Substitutions in a minibinder against a cupin domain protein

The target was a cupin type-2 domain-containing protein from Microbacteriaceae.

Target sequence: MNSTSPSNGVVSGADIRIGTGGSRRFVGAEHGAEVSYFFVENQPGEGPGLHWHPYPETWVVIEGIASIAVGEETFVAGAGDTATGPAFIPHRFTNVGDGVLRIIGIHASATIIQTFLDED

Starting binder sequence: DERDEDEDEERDEALRELDRIERRLRRFGRRPEARDHVRKHLDYIRHLRKIARDDSREARDQFRRMLVALGRMLRAFDRKMRRKGLPSFFAQ

Computed backbone of the complex, before any changes:
Amino acid sequence: MNSTSPSNGVVSGADIRIGTGGSRRFVGAEHGAEVSYFFVENQPGEGPGLHWHPYPETWVVIEGIASIAVGEETFVAGAGDTATGPAFIPHRFTNVGDGVLRIIGIHASATIIQTFLDED
Amino acid sequence: DERDEDEDEERDEALRELDRIERRLRRFGRRPEARDHVRKHLDYIRHLRKIARDDSREARDQFRRMLVALGRMLRAFDRKMRRKGLPSFFAQ
């Protein structure tokens, strides 16, 4: 079976894009890596629903301002800031700025396992 | 130490409550519409029980945080099931 994975170990952002926007999903197991991530672009007011993972997650804000809820706590993070969420604790974030939010959510797992609390 | 004994009693009470919740989840999960969602909650409880076996301060704090989260998850689960036309999980 022929793979379209990039040579030299580079994974094209276009190959991991979610939908037609700028968000990307990287599954480490598909590329010989031990971590996975989402690169997320959110317009003001956007953000994922509340969810949890059986492993911790680290968020790095690249651009914009996020309100990040982890368990019972909520905090604000801007460009250059890093936040963490422990395993099993529900979390979400929302773009609370006036422009685009660009944030990387790094999963401490080669596979992505998500449980959304409002999923049908 | 009295504080350790109080914390052990609190954990034991929480574990008994988890037993009750788990039994209710298994009964509720006999409904095909709820089966997968119930399985997810039972899996979370399994992890809760695993953490409970670790006596470290870090594990005890994690256990408490997960218990709070379970309460929120069950309330969200109840709302979702009622939207599907099922009876309230808490009114069993």

Every structure and binding outcome here was predicted by computation, and nothing was measured.

1. The first mutant changed binder Y to I at position 44, H to N at 47, Q to G at 62 and R to F at 65, and was a poorer predicted binder. Neither it nor the start could be placed reliably on the target, so contacts offered no explanation. The start remained the working design.

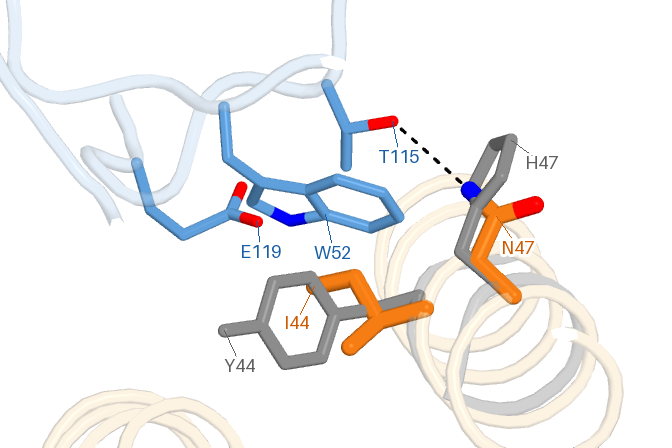
Y to I at 44 and H to N at 47 are shown near target W52, T115 and E119, with the old binder laid onto the new pose (old side chains gray, new orange, target blue). In every panel, a dashed line is a polar contact in that particular model; the discussion ignores those that don't recur across predictions.

2. Y to T at position 44, alone, was expected to hurt. The binding mode again stayed uncertain, and this helix 2 substitution was dropped.

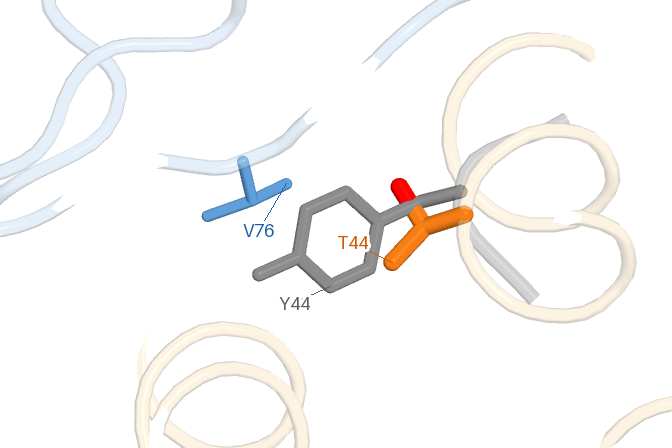
Y to T at 44 is shown with target V76, the old binder laid onto the new pose.

3. V to R at position 68 was expected to help. A defined pose emerged, with this helix 3 arginine lying against target E72 in a salt bridge. That charge pairing, impossible for valine, probably helped locate the binder. The mutant became the working design.

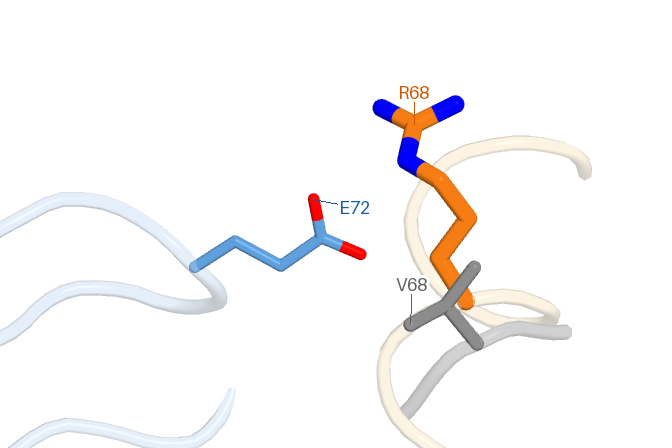
V to R at 68 is shown with target E72.

4. Y to F at position 44 with I to M at 51 gave a poorer predicted binder, and neither was kept. Binder Y44 had rested against target W52 and F88 and hydrogen-bonded to the F88 backbone, while I51 had no lasting contact. The mutant lacked a reliable pose, possibly because of the missing hydroxyl, though the two effects were not separated.

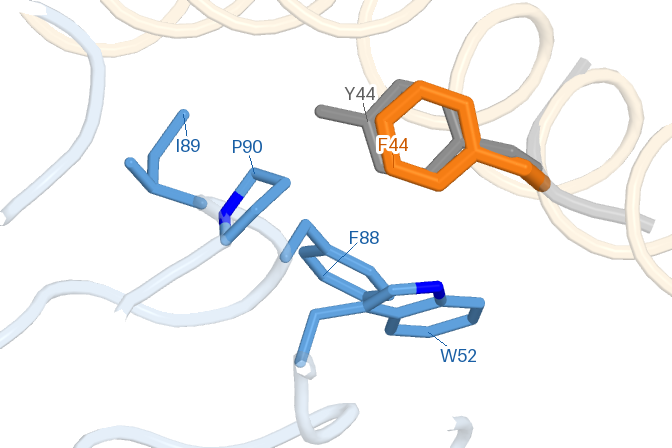
Y to F at 44 is shown with target W52, F88, I89 and P90.

5. K to I at position 40 with K to Y at 80 was expected to hurt greatly. Binder K40 had touched target T115 and hydrogen-bonded to the F116 backbone, and binder K80 had formed a salt bridge with target D120. Without them the pose became uncertain, suggesting that one or both held the target's acidic tail. Both lysines stayed.

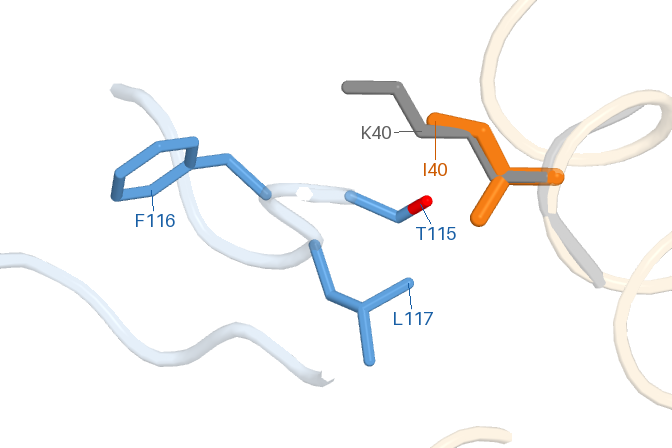
K to I at 40 is shown with target T115, F116 and L117, the mutant laid onto the earlier pose.

6. Q to W at position 62 made a poorer predicted binder and was discarded. The helix 3 glutamine had hydrogen-bonded to the backbone of target A87. Tryptophan gave no dependable pose, perhaps because its ring was too bulky beside that loop.

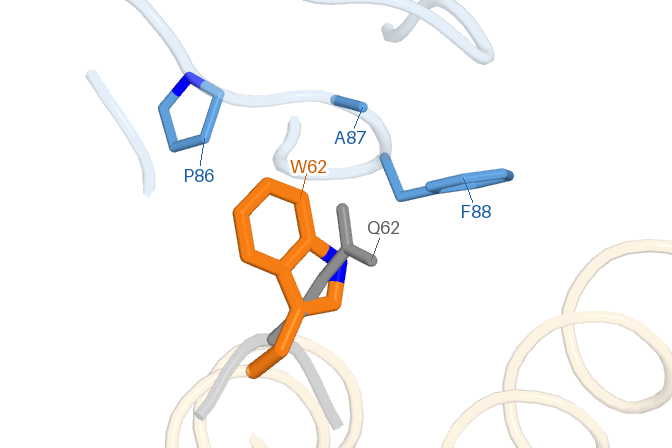
Q to W at 62 is shown with target P86, A87 and F88.

7. Q to L at position 62 made a far better predicted binder. Leucine traded the bond to target A87 for packing against I89, suggesting that a moderately sized nonpolar group suited this loop. Elsewhere, binder H37 gained a hydrogen bond to target D118, while binder R72 lost its packing on target E72 and binder K80 its bridge to D120. Leucine was carried forward.

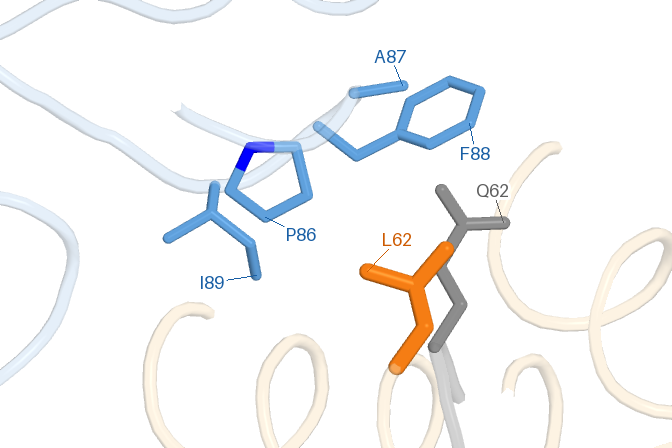
Q to L at 62 is shown with target P86, A87, F88 and I89.

8. D to V at position 43 with I to M at 51 was expected to help, and both entered the working design. The contacts did not show why: position 43 still only grazed target W52, position 51 lay against target F88 before and after, and binder R68 lost its packing on E72. Removing a charge near an aromatic surface may have contributed.

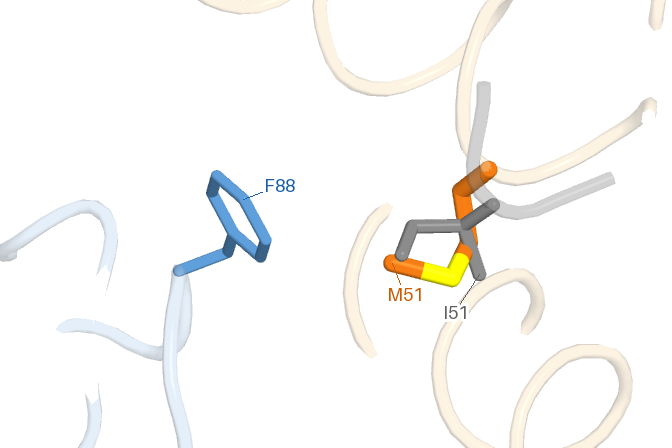
I to M at 51 is shown with target F88.

9. A mutant with L to F at position 62, R to V at 65, R to N at 68 and M to L at 73 was a poorer predicted binder. Binder F62 added target P86, V65 added target G71 and E72, and L73 exchanged target P90 for W52. Neutral N68 could not keep the E72 salt bridge, though binder R64 formed one as the pose shifted, and binder H37 lost target D118. No single cause stood out, and the set was dropped.

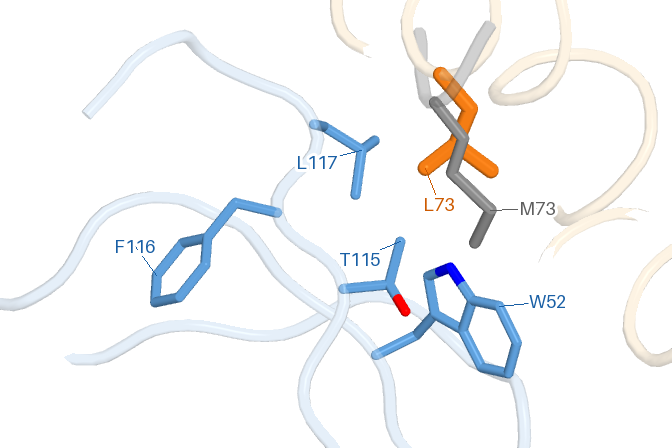
M to L at 73 is shown with target W52, T115, F116 and L117, the old binder laid onto the new pose.

10. Together, D to E at position 1, M to T at 51, L to M at 62 and A to R at 91 were expected to hurt. Binder loop positions 1 and 91 made no stable contact, and M62 kept target I89 while adding P86. The short, polar T51 no longer reached target F88, a plausible cost. None was retained.

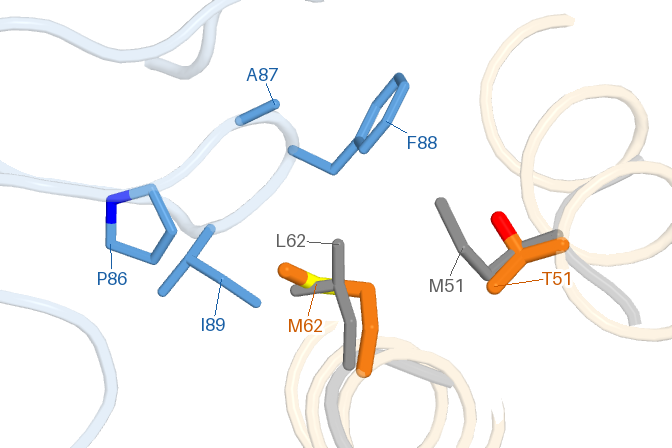
L to M at 62 and M to T at 51 are shown with target P86 through I89.

11. K to Y at position 40 with M to I at 73 produced a far poorer predicted binder and was rejected. Binder K40 had engaged target T115, the F116 backbone and the charge of D118, whereas tyrosine met only I113. Binder I73 kept target P90 and L117 and added W52. The pose shifted, breaking hydrogen bonds from binder H37 and Y44, and the new packing apparently could not compensate.

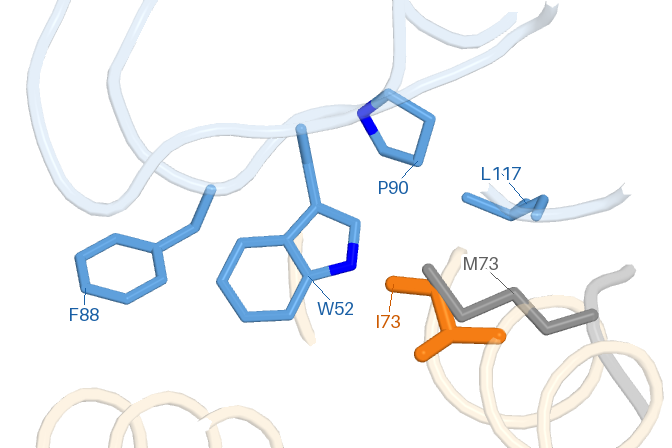
M to I at 73 is shown with target W52, F88, P90 and L117.

12. Combining A to M at position 69, A to L at 76, F to N at 77 and K to R at 80 was expected to hurt. Binder M69 reached beyond target P90 to G71 and E72. Positions 76 and 77 lost their faint contact with target D118, while R80 still lay against it. Binder H37 and K40 also lost their bonds to D118, which may have outweighed the extra packing. The working design stood.

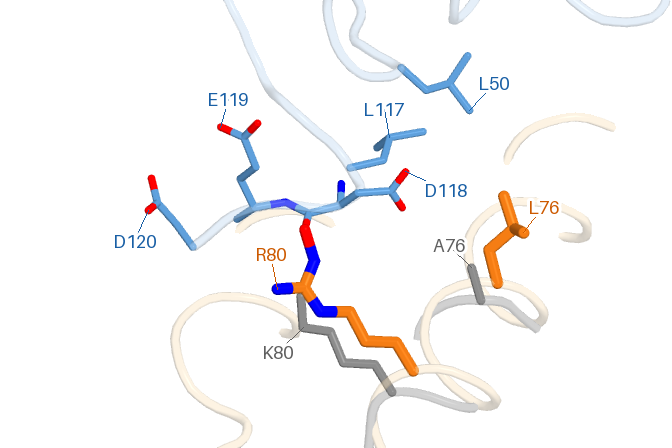
K to R at 80 and A to L at 76 are shown with target L50 and L117 through D120.

13. H to Y at position 47 with A to R at 76 left predicted binding about the same, and neither was adopted. Binder Y47 added target P54 to W52 and F88, and binder R76 formed a salt bridge with target D118. Binder H37 and K40 lost their own bonds to D118, so gains and losses may have cancelled.

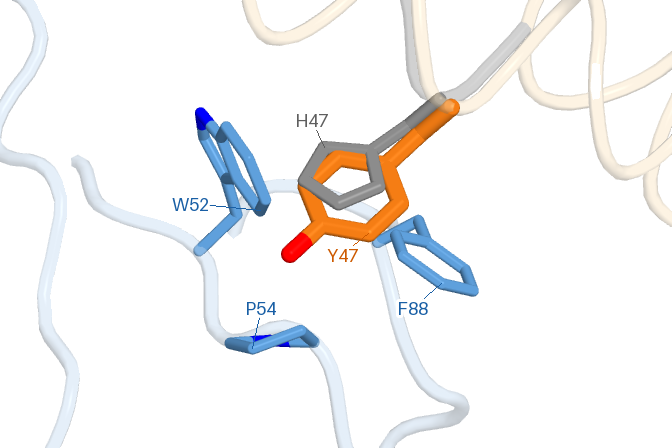
H to Y at 47 is shown with target W52, P54 and F88.

14. K to Y at position 40 with L to F at 62 was expected to hurt severely. The binder took a different pose, with Y40 against target L50, G71, P90 and L117, and F62 leaving target I89 for P54 and F88. Losing the lysine's hold on the tail was again a possible cause. The pair was discarded.

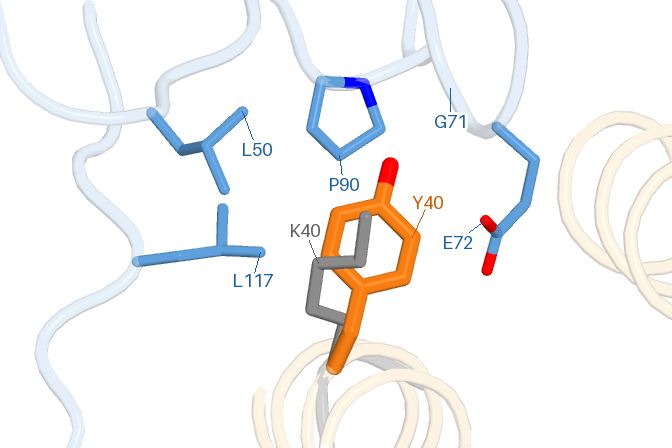
K to Y at 40 is shown with target L50, G71, E72, P90 and L117, the old binder laid onto the new pose.

15. Y to F at position 44, alone, gave a far poorer predicted binder. The ring still lay against target W52 and F88 but could not hydrogen-bond to the F88 backbone. Binder H37 and K40 lost their bonds to target D118, and new ones to target E119 and E72 did not compensate. This isolated the hydroxyl, which probably fixed the alignment of helix 2. Tyrosine stayed.

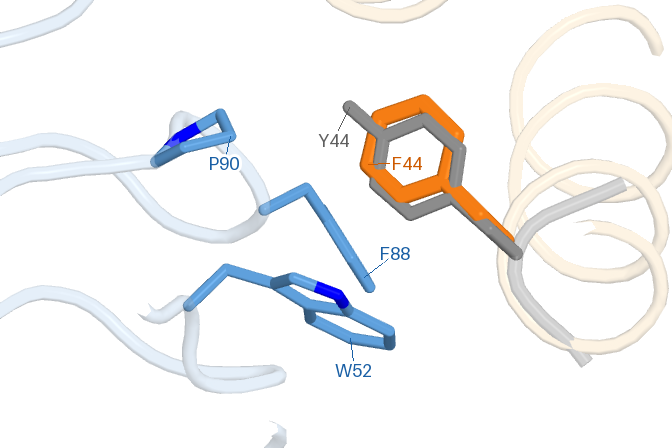
Y to F at 44 is shown with target W52, F88 and P90.

16. V to D at position 43, K to D at 50, M to T at 51 and L to F at 62 were together expected to hurt greatly. Binder position 43 still grazed target W52, position 50 had no stable partner, and F62 spread across target P86, F88 and I89. Binder T51 again lost F88, and added negative charge may have been unfavorable against this acidic target. All were dropped.

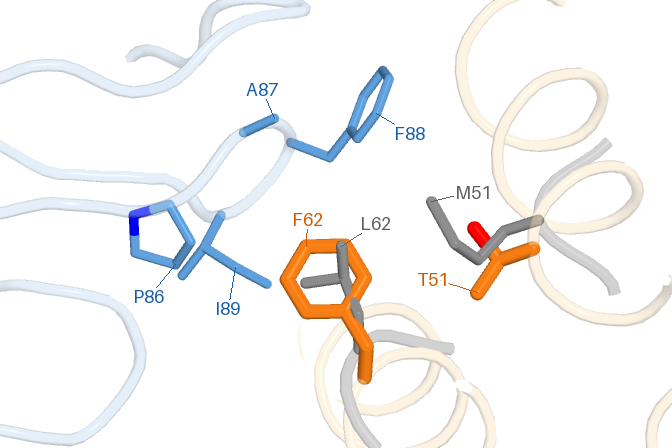
L to F at 62 and M to T at 51 are shown with target P86 through I89.

17. The mutant carrying K to E at position 40, R to H at 68, M to W at 73 and A to H at 76 was a poorer predicted binder and was set aside. Binder E40 kept target T115 but lost F116 and D118, and H68 gave up the bridge to target E72, which binder R72 took over. Binder W73 met target W52, T115 and L117, and H76 hydrogen-bonded to D118. These gains seemingly fell short of replacing the positive charges.

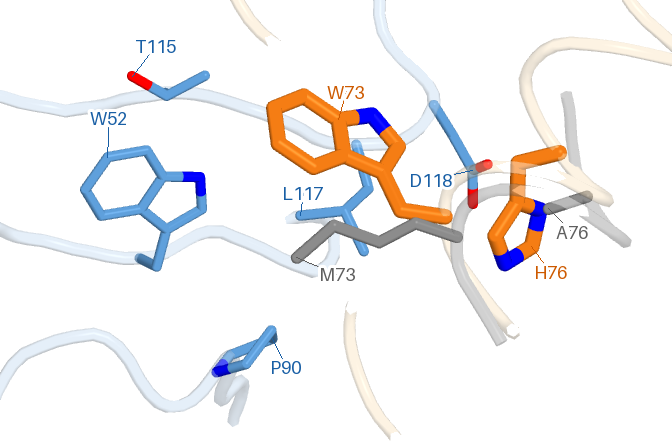
M to W at 73 and A to H at 76 are shown with target W52, P90, T115, L117 and D118.

18. The mutant carrying F to Y at position 28, D to K at 36, H to Q at 37 and A to R at 76 was a better predicted binder and became the working design. Binder Y28 made no stable contact, but K36 reached target D120. Binder Q37 exchanged target D118 for hydrogen bonds to D120 and the L117 and E119 backbones. Binder R76 lay against L117 and bridged to D118, while K40 moved from D118 to the E119 backbone. The set probably complemented the acidic tail better, though no member could be credited alone.

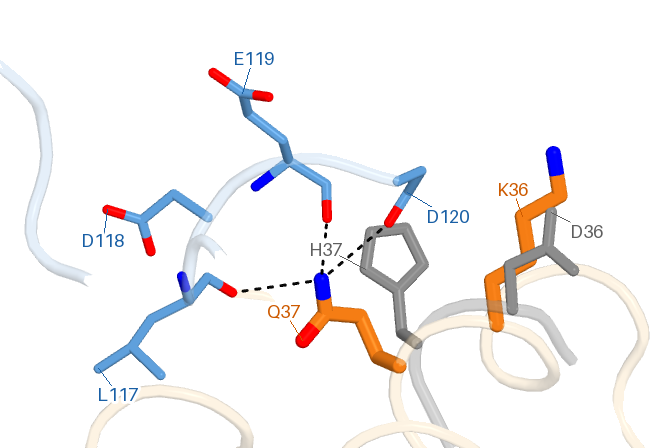
H to Q at 37 and D to K at 36 are shown with target L117 through D120.

19. L to Y at position 62, R to E at 65, M to R at 66 and R to F at 72 were jointly expected to hurt. Binder Y62 lost target I89, E65 kept it, and R66 gained a hydrogen bond to the A87 backbone. Binder F72 added nonpolar packing but lost the bond to the target G71 backbone, and binder R68 lost its bridge to target E72. The losses presumably dominated, and none of the substitutions was kept.

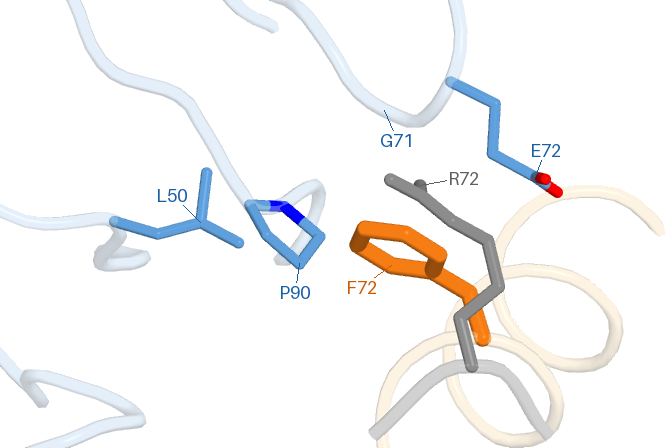
R to F at 72 is shown with target L50, G71, E72 and P90.

The best design overall was mutant 18, a far better predicted binder than the start, with a confidently modelled interface. It carried Y28, K36, Q37, V43, M51, L62, R68 and R76.

Final sequence: DERDEDEDEERDEALRELDRIERRLRRYGRRPEARKQVRKHLVYIRHLRKMARDDSREARDLFRRMLRALGRMLRRFDRKMRRKGLPSFFAQ

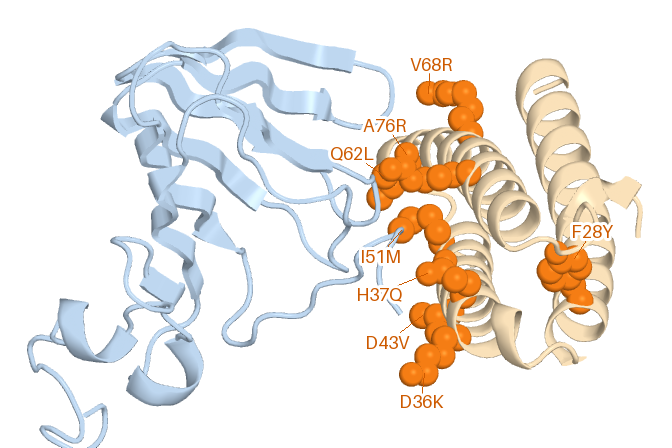
The final complex is shown with the target pale blue, the binder pale orange and side chains that differ from the start as orange spheres.

The predictions favored a binder that covered target W52 and the F88 to P90 loop with aromatic and nonpolar groups. Tyrosine at binder position 44, including its hydroxyl, and leucine at 62 had the clearest support, with H47, M51, R65, M66 and A69 completing that surface. Around it they favored positive charges and hydrogen-bond donors: arginine at 68 for target E72, arginine at 72 for the target G71 backbone, and binder K36, Q37, K40, R76 and K80 for the tail from T115 to D120. Among these, only position 68 was tested alone.

The predictions argued against removing the hydroxyl at 44 or placing tryptophan at 62. Less directly, the combined mutants argued against other rings at 62, threonine at 51, and replacing K40 or R68. Extra packing generally did not improve predicted binding when it came at the cost of these polar anchors.